Target, a DUF4398 domain-containing protein from Methylobacter: MTHEYQPFKPFKALLLLSAVSMLGGCGGHPPIDKISAAEQALNQANLTEGDTYAPLEMRVAQDKLNQAKAAMNNEEYEKAAALADEASVNAELAAVKADSARTTNKLDGLKRSIDSLRHELGMKMQPSQQK

Starting design, a 67-residue minibinder: SNLSPREEIKATNEGNQAVADKVKPAFLKAVEEAKAKWDEMSGGEREYIQSKLDSYLAIIEEGKKPN

The two are predicted to dock like this:
């Protein structure tokens, strides 16, 4: 929301240079790339079943992303950037936790399958038997 | 509290690799036992055992990242 920080500006060239300086002096630019990255990280975490295996982290990431967008709408760009970074890292944590939970489930099942095969090898694969 | 999300990510990633390594000794033992009886197996038994061991190895190697 740019108000006309002076009601009328007769020297457009000078005002453009000053306006650019004032915008830079307000601490930067809208963090569009950081918000986009946070959205992508949440989508990736959802695709890896983050809602199932890391529901708390998914919620924290979504809440931080929503807060980042609200801060951006208020032109609080440093706050928006920090909140978007928080959303991204919590979405990444959700994806990593979902991966770990799936890995543990698979490895528990795998360990049981390996042990069952070893039992079969010890019993059913006797030299005198034909299958 | 005590761990930031970035620290939790690091710890979880290190743990994921370690979990895959915990099943490796059991798998290698199954391979040894299959090799010890290999020459006495029929062709069908060899195919069955080889298919199982290949499947288990694929799961072990996949444990780093889902596709």
């Amino acid at each position: 929301m740019t108000h006309e920080y002076q009601p009328f500006k007769p020297f457009k060239a000078l005002l453009l240079l000053s306006a650019v300086s004032m915008l830079g002096g307000c601490g930067g630019h809208p963090p569009i790339d950081k918000i986009s990255a946070a959205e992508q990280a949440l989508n990736q975490a959802n695709l890896t079943e983050g809602d199932t295996y890391a529901p708390l982290e998914m919620r924290v990431a979504q809440d931080k992303l929503n807060q980042a967008k609200a801060a951006m709408n208020n032109e609080e760009y440093e706050k928006a950037a920090a909140l978007a970074d928080e959303a991204s890292v919590n979405a990444e944590l959700a994806a990593v936790k979902a991966d770990s939970a799936r890995t543990t489930n698979k490895l528990d099942g795998l360990k049981r399958s390996i042990d069952s095969l070893r039992h079969e090898l010890g019993m059913k694969m006797q030299p005198s038997q034909q299958k | 509290s005590n761990l930031s999300p970035r620290e939790e990510i690091k710890a979880t990633n290190e743990g994921n690799q370690a979990v895959a390594d915990k099943v490796k000794p059991a798998f290698l033992k199954a391979v040894e036992e299959a090799k010890a009886k290999w020459d006495e197996m029929s062709g069908g038994e060899r195919e069955y055992i080889q298919s199982k061991l290949d499947s288990y190895l694929a799961i072990i190697e996949e444990g780093k990242k889902p596709n």

The site was a helical surface running mainly from the target's Val89 to Met125. Hydrophobic residues, among them Leu93, Val96, Leu107, Leu110, Ile114, Leu117 and Leu121, lay between polar and charged ones such as Ser100, Lys106, Arg118 and Glu120. The binder's first helix followed most of this stretch, and its second ran back along the part from Glu120 to Lys106.

All structures and binding outcomes here were computed, and none came from measurement. Each variant was built on the best design so far, the incumbent, and compared with it. Replacements were carried forward only where stated.

## Variant 1: Thr12 to Ser

With Thr12 to Ser in the first helix, the predicted interaction with the target was greatly weakened. Threonine had rested against the target's Val96, whereas the serine variant could not be placed reliably. Serine keeps the hydroxyl but lacks the methyl group, which may have supplied a close fit against valine.

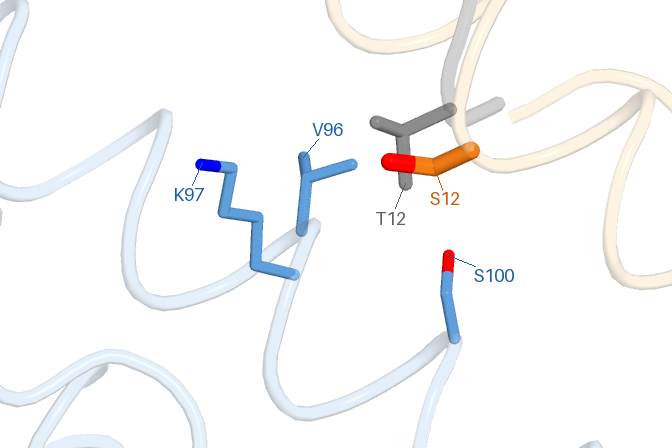
Thr12 to Ser, with the old side chain in gray, the new one in orange, and the target's Val96, Lys97 and Ser100 in blue. In every panel, a dashed line is a polar contact in that particular model; a bond that most other predictions lack is treated as absent in the text.

## Variant 2: Glu45 to Leu

Judged against the incumbent, the modelled hold of the Glu45 to Leu variant was looser. Glutamate, in the second helix, had made no consistent contact, while leucine reached the target's Lys124. The added contact did not explain the decline, though a hydrophobic group may have been ill suited to this charged edge of the site.

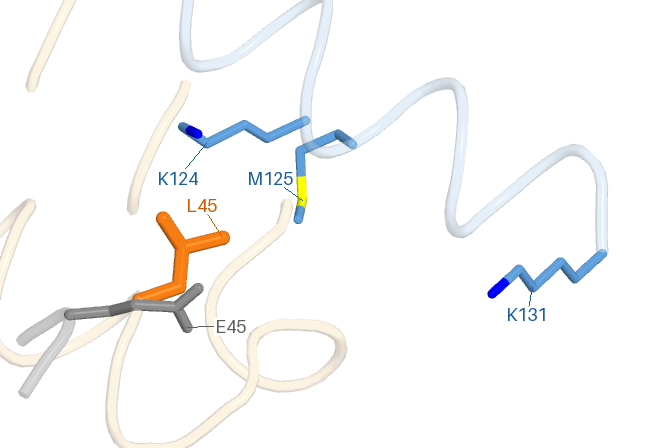
Glu45 to Leu, with the target's Lys124, Met125 and Lys131.

## Variant 3: Glu45 to Ile

Glu45 to Ile was classed as strongly affinity-reducing in the prediction. The glutamate had no regular target partner to lose, yet the variant gave no trustworthy complex. Contacts could not account for this, but the result again suggested that hydrophobic bulk was unwelcome here.

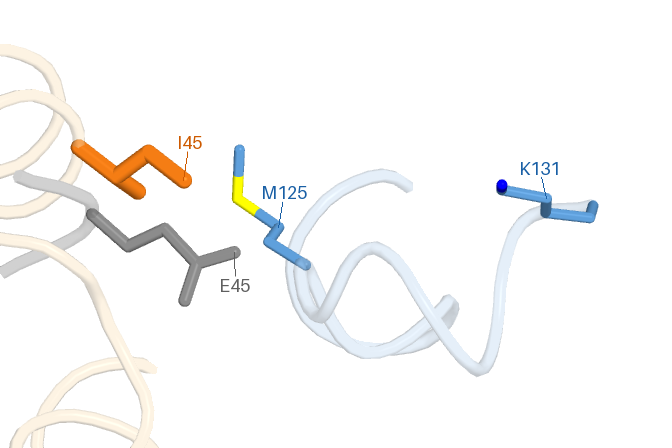
Glu45 to Ile, with the target's Met125 and Lys131.

## Variant 4: Leu53 to Ser

In the Leu53 to Ser variant, the computed interaction was much weaker. Leucine had met the target's Leu117 from the second helix, and with serine the binder's position became uncertain. A hydroxyl may have been costly in these nonpolar surroundings, where it would find few hydrogen-bond partners.

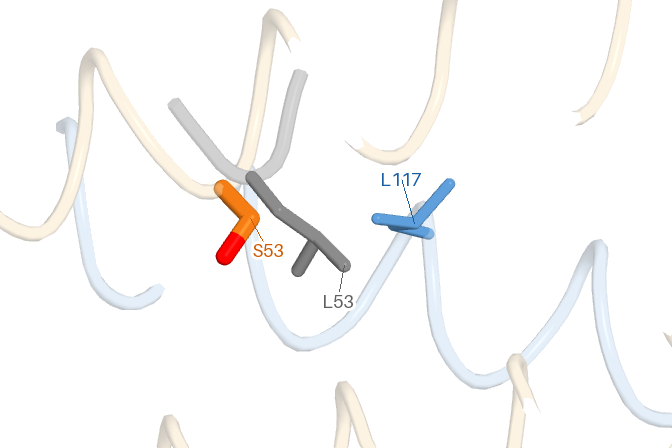
Leu53 to Ser beside the target's Leu117, with the variant laid onto the earlier design's pose.

## Variant 5: Tyr48 to Arg

Tyr48 to Arg gave a firmer predicted hold than the incumbent's. This second-helix tyrosine had hydrogen-bonded to the target's Glu120, and arginine formed a salt bridge with the same residue. Pairing opposite charges plausibly outweighed the new proximity to the target's positive Lys124. Elsewhere, the binder's Glu33 gained contact with the target's Leu121, while the binder's Lys37 lost its hydrogen bond to that leucine's backbone. This variant became the incumbent.

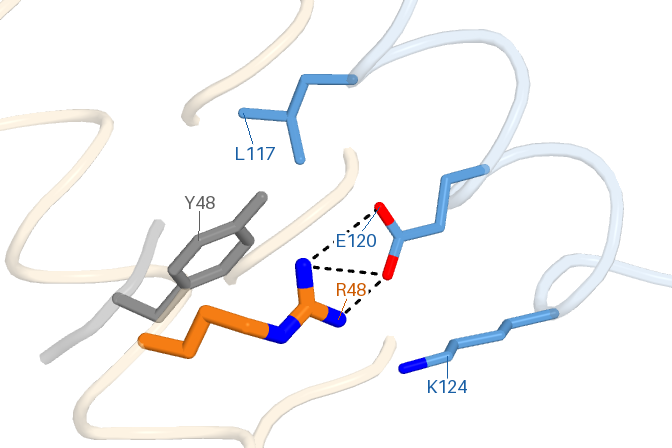
Tyr48 to Arg, with the target's Leu117, Glu120 and Lys124.

## Variant 6: Glu33 to Val and Lys37 to Arg

Glu33 to Val together with Lys37 to Arg sharply reduced the expected affinity. Both sat late in the first helix. Glu33 had formed a salt bridge with the target's Arg118 and touched its Leu121 and Met125. Lys37 had lain against the target's Lys124 and Met125, hydrogen-bonding to the backbone of the former. No dependable complex emerged for the variant. Valine could not keep the salt bridge, and arginine's broader tip might have fitted poorly, but the two effects could not be separated.

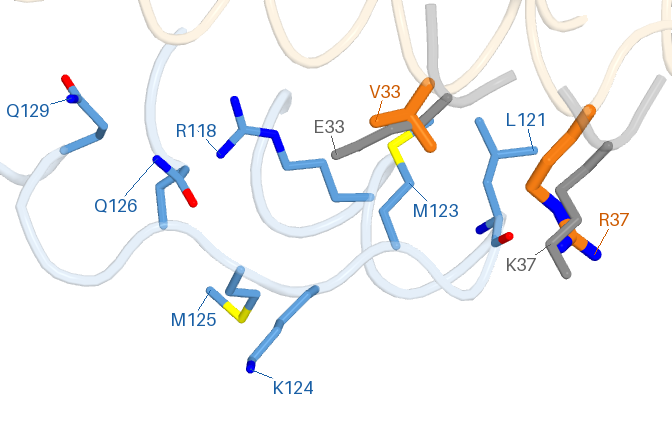
Glu33 to Val and Lys37 to Arg, with target residues including Arg118, Leu121, Lys124 and Met125.

## Variant 7: Thr12 to Trp

With Thr12 to Trp, the modelled interaction was weakened. The large ring kept threonine's contact with the target's Val96 and extended to its Lys97 and Ser100. The binder's Lys37 and Lys52 also reached the target's Leu121 and Leu117, respectively. These additions left the decline unexplained, although the serine and tryptophan results together suggested a space suited to threonine's size and shape.

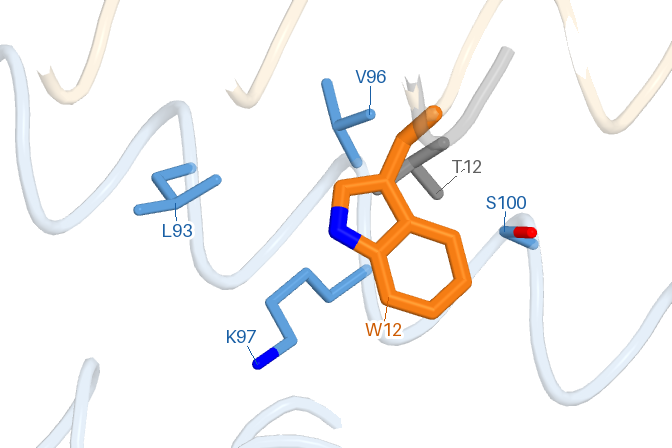
Thr12 to Trp, with the target's Leu93, Val96, Lys97 and Ser100.

## Variant 8: Asn16 to Gln and Asn67 to Gln

The variant combining Asn16 to Gln and Asn67 to Gln was predicted to hold the target more firmly. In the first helix, Gln16 kept asparagine's hydrogen bond to the target's Ser100 and also reached its Thr103. At the binder's C terminus, contact with the target's Asp99 became marginal. The binder's Thr12 and Val19 gained contacts with the target's Lys97 and Thr104, respectively. A longer amide may have suited this polar patch, but neither replacement was tested alone. Both passed into the new incumbent.

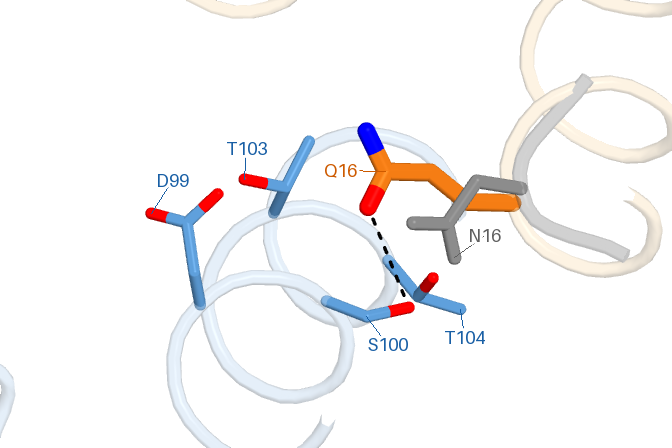
Asn16 to Gln, with the target's Asp99, Ser100, Thr103 and Thr104.

## Variant 9: Tyr56 to Val

Tyr56 to Val was computed to be strongly affinity-reducing. From the second helix, tyrosine had spanned the target's Leu110, Ser113, Ile114 and Leu117. The valine variant had no well-defined placement, probably because a short, branched side chain could replace neither the broad ring nor its polar tip.

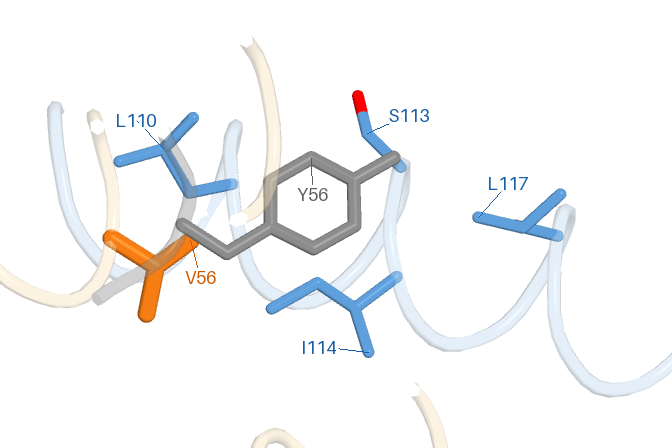
Tyr56 to Val, with the target's Leu110, Ser113, Ile114 and Leu117.

## Variant 10: Leu53 to Glu and Glu62 to Arg

With Leu53 to Glu and Glu62 to Arg, both in the second helix, the predicted interaction was greatly weakened. Leu53 had touched the target's Leu117, and Glu62 had formed a salt bridge with its Lys106. The variant could not be positioned with confidence. One replacement put a charge into nonpolar surroundings and the other set a positive group where lysine had been the partner, so either or both could have been responsible.

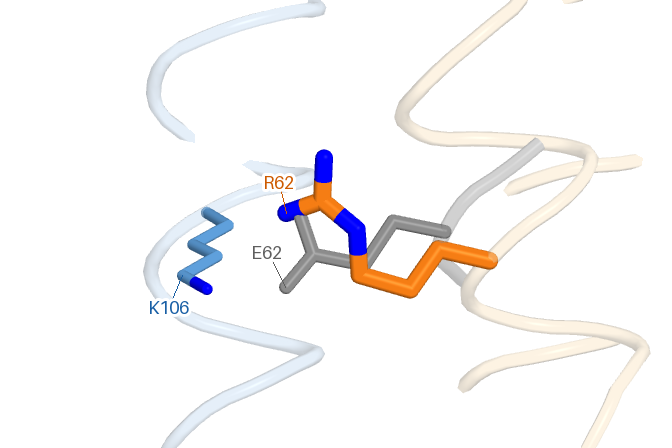
Glu62 to Arg beside the target's Lys106, with the variant laid onto the earlier design's pose.

## Variant 11: Ala26 to Asp

Against the incumbent, Ala26 to Asp made the modelled hold firmer. Alanine, midway along the first helix, had touched the target's Lys111. Aspartate gave up that contact and lay near the target's like-charged Asp115, so its own contacts did not explain the gain. Elsewhere, the binder's Glu62 acquired a hydrogen bond to the target's Thr103, and the binder's Val23 lost touch with the target's Leu107. A small adjustment of the whole interface may have contributed. The variant became the incumbent.

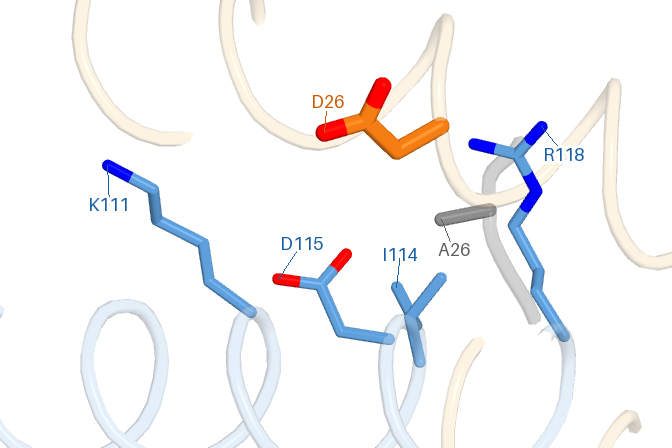
Ala26 to Asp, with the target's Lys111, Ile114, Asp115 and Arg118.

## Variant 12: Ile49 to Phe

Ile49 to Phe cut the expected affinity sharply. Isoleucine, in the second helix, had only grazed the target's Leu117 and Glu120, whereas phenylalanine sat against Leu117. The binder's Met41 and Lys52 gained contacts, but its Val19 and Ala20 lost theirs with the target's Thr104 and Leu107, respectively. The larger ring may have nudged the helices, trading local contact for a poorer fit farther along.

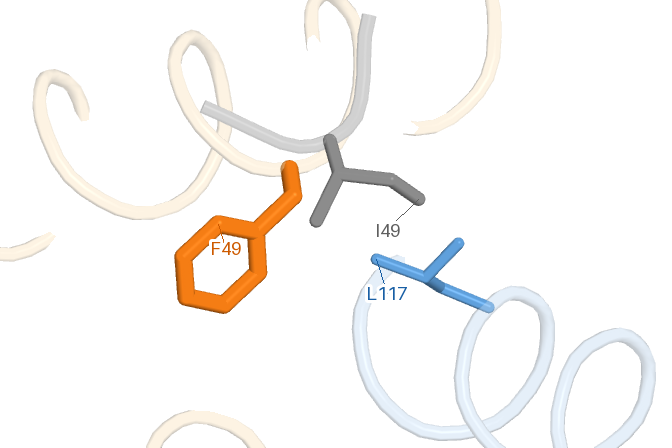
Ile49 to Phe beside the target's Leu117, with the old binder laid onto the new pose.

## Variant 13: Leu53 to Ala

In the Leu53 to Ala variant, the computed interaction was essentially preserved. Leucine by now only brushed the target's Leu117, and alanine made no lasting contact. The binder's Val19 also lost touch with the target's Thr104. Compared with serine, this suggested that nonpolar character mattered more than size, though serine had been tested on an earlier design. The incumbent kept Leu53.

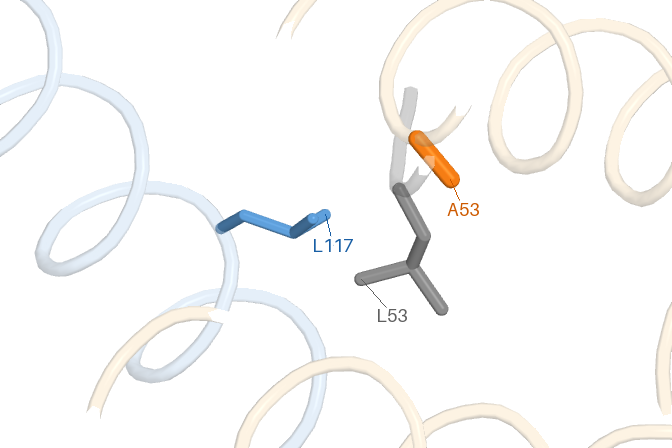
Leu53 to Ala, with the target's Leu117.

## Variant 14: Glu45 to Gly

With Glu45 to Gly, the predicted hold was neither firmer nor looser. In the incumbent, glutamate formed a salt bridge with the target's Lys124 but also lay near its negative Glu120. Glycine removed both interactions, which may have offset each other. The binder's Lys37 and Arg48 also drew away from that lysine, and the contact of Val19 with the target's Thr104 lapsed. The earlier losses with leucine and isoleucine thus seemed to reflect added hydrophobic bulk more than the missing charge.

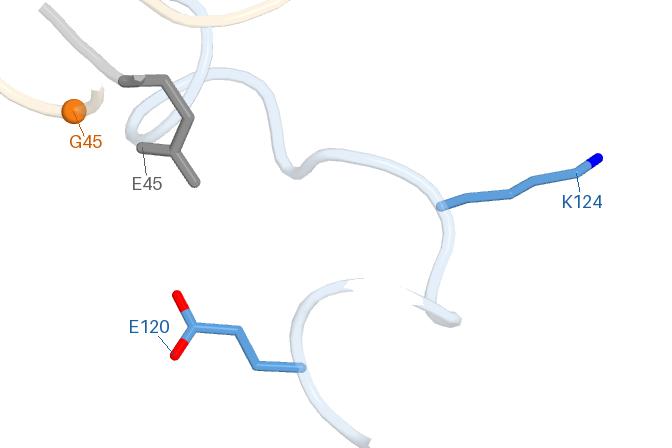
Glu45 to Gly, with the target's Glu120 and Lys124.

## Variant 15: Tyr56 to Phe

Tyr56 to Phe fell in the strongly affinity-reducing class of predictions. Phenylalanine kept tyrosine's contacts with the target's Leu110 and Ile114 but lost those with Ser113 and Leu117. Although the binder's Ile49 now met that Leu117, distant contacts disappeared, including the salt bridge from the binder's Arg6 to the target's Glu92. Since only a hydroxyl had been removed, that group probably helped seat the ring. In the starting design, Tyr56 had hydrogen-bonded to the backbone of the target's Ser113, though that bond was not evident in the incumbent.

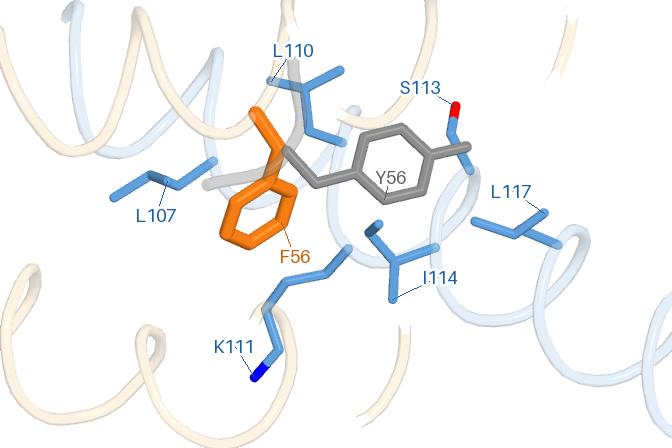
Tyr56 to Phe, with target residues including Leu110, Ser113, Ile114 and Leu117.

## Variant 16: Ile9 to Phe and Tyr56 to Phe

With Ile9 to Phe and Tyr56 to Phe together, the modelled interaction was severely weakened. The binder adopted a different pose. Early in the first helix, Phe9 kept isoleucine's contacts with the target's Leu93 and Val96 but exchanged Glu92 for Lys97. Phe56 retained only a glancing contact with the target's Ile114. Tyr56 to Phe had already caused a large decline alone, so Phe9 offered no rescue, and its own effect remained unknown.

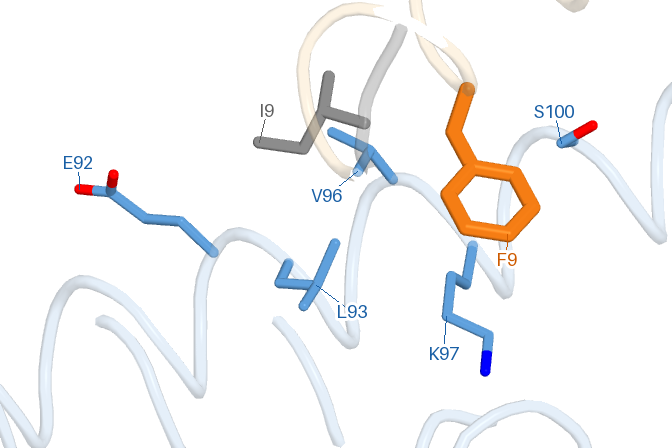
Ile9 to Phe, with the target's Glu92, Leu93, Val96, Lys97 and Ser100.

## Variant 17: Glu40 to Arg

The Glu40 to Arg variant's expected hold was far looser than the incumbent's. Neither residue, at the end of the first helix, made a stable contact with the target, yet the binder settled in another pose. Direct contacts gave no explanation. Reversing the charge might have disturbed the binder's own structure or its longer-range attraction to the target.

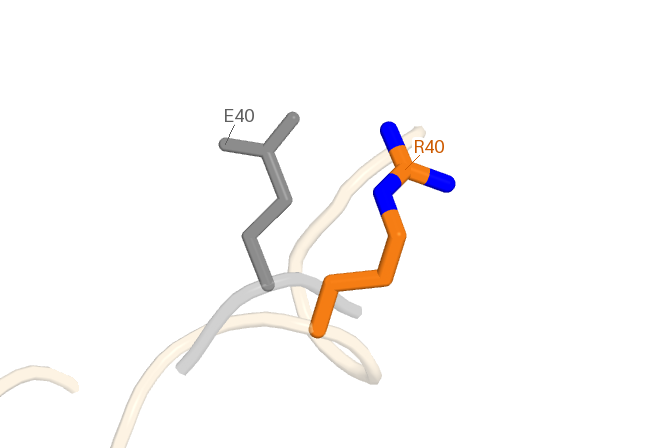
Glu40 to Arg, with the old binder laid onto the new pose and no target residue close enough to be drawn.

## Variant 18: Lys29 to Gln

Lys29 to Gln was predicted to be affinity-neutral. This first-helix lysine had lain against the target's Arg118 despite their shared positive charge. Glutamine kept the contact without the charge, so any repulsion was probably minor, as it can be for flexible side chains in water. The incumbent kept Lys29.

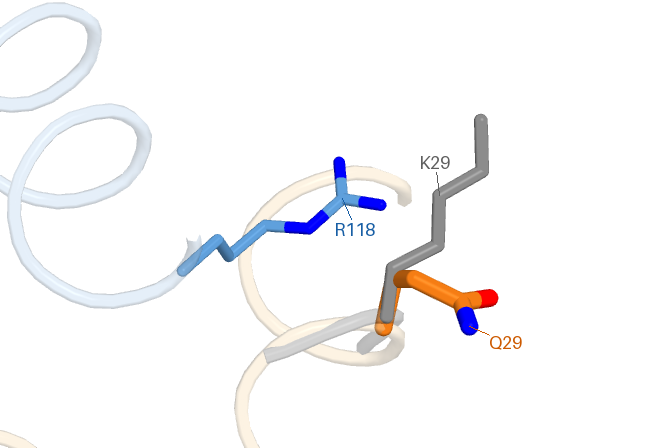
Lys29 to Gln, with the target's Arg118.

## Variant 19: Glu33 to Asp

In the Glu33 to Asp variant, the computed interaction stayed about the same. The shorter acid kept the salt bridge with the target's Arg118 and the contact with its Leu121, though it no longer lay along the arginine. Charge appeared to matter more than length here. The incumbent was retained.

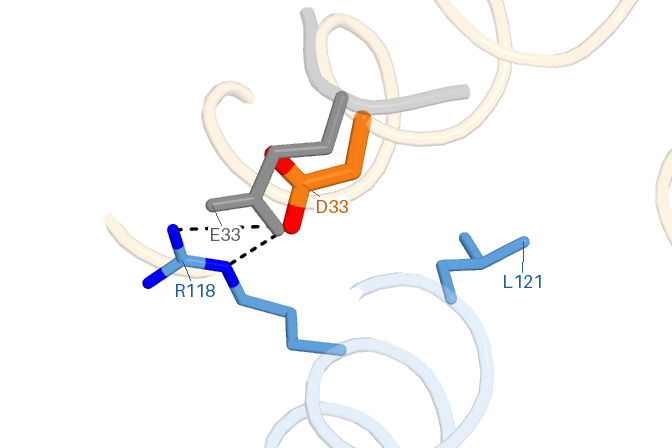
Glu33 to Asp, with the target's Arg118 and Leu121.

## The final design

The best design overall was variant 11, carrying Asn16 to Gln, Ala26 to Asp, Tyr48 to Arg and Asn67 to Gln. Its predicted binding was far better than that of the starting design, and its interface was modelled with confidence.

Final sequence: SNLSPREEIKATNEGQQAVADKVKPDFLKAVEEAKAKWDEMSGGERERIQSKLDSYLAIIEEGKKPQ

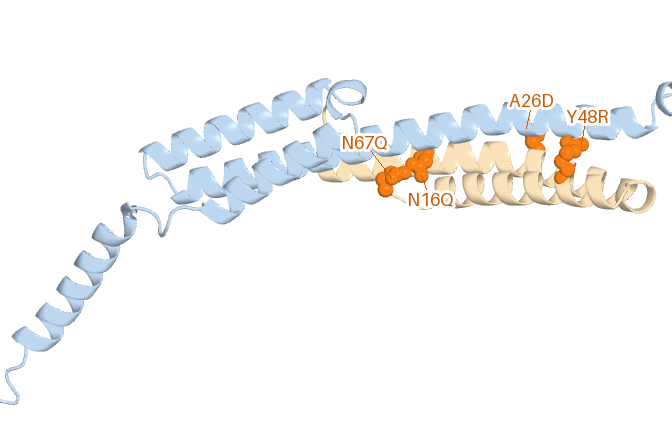
The whole final complex, with the target in pale blue, the binder in pale orange, and side chains that differ from the start as orange spheres.

## What the predictions favored

The predictions favored a close fit along the target's hydrophobic stripe. Binder position 56 called for tyrosine, its ring spanning the target's Leu110 to Leu117, and even phenylalanine was a poor substitute. At position 12, threonine suited the target's Val96 better than the smaller serine or larger tryptophan. Position 49 favored isoleucine over an aromatic ring, and position 53 accepted nonpolar leucine or alanine. The binder's Ile9, Val19, Val23, Ile59 and Ile60 completed the stripe's cover, though none was varied alone.

Around that stripe, the models favored complementary polar groups: arginine at binder position 48 for the target's Glu120, and an acid of either length at 33 for its Arg118. The binder's Glu62 paired with the target's Lys106, but was never tested separately. Glutamines at 16 and 67 helped as a pair, and in the final model both met the polar patch around the target's Ser100 and Thr103. Aspartate was favored at 26 for unclear reasons, while 29 accepted lysine or glutamine.

The changes to avoid, by these predictions, were leucine or isoleucine at binder position 45, serine at 53, arginine at 40, and the two double replacements that removed the acid at 33 or 62. Extra contact alone was a poor guide, since Trp12, Leu45 and Phe49 each added some and each lowered the predicted affinity.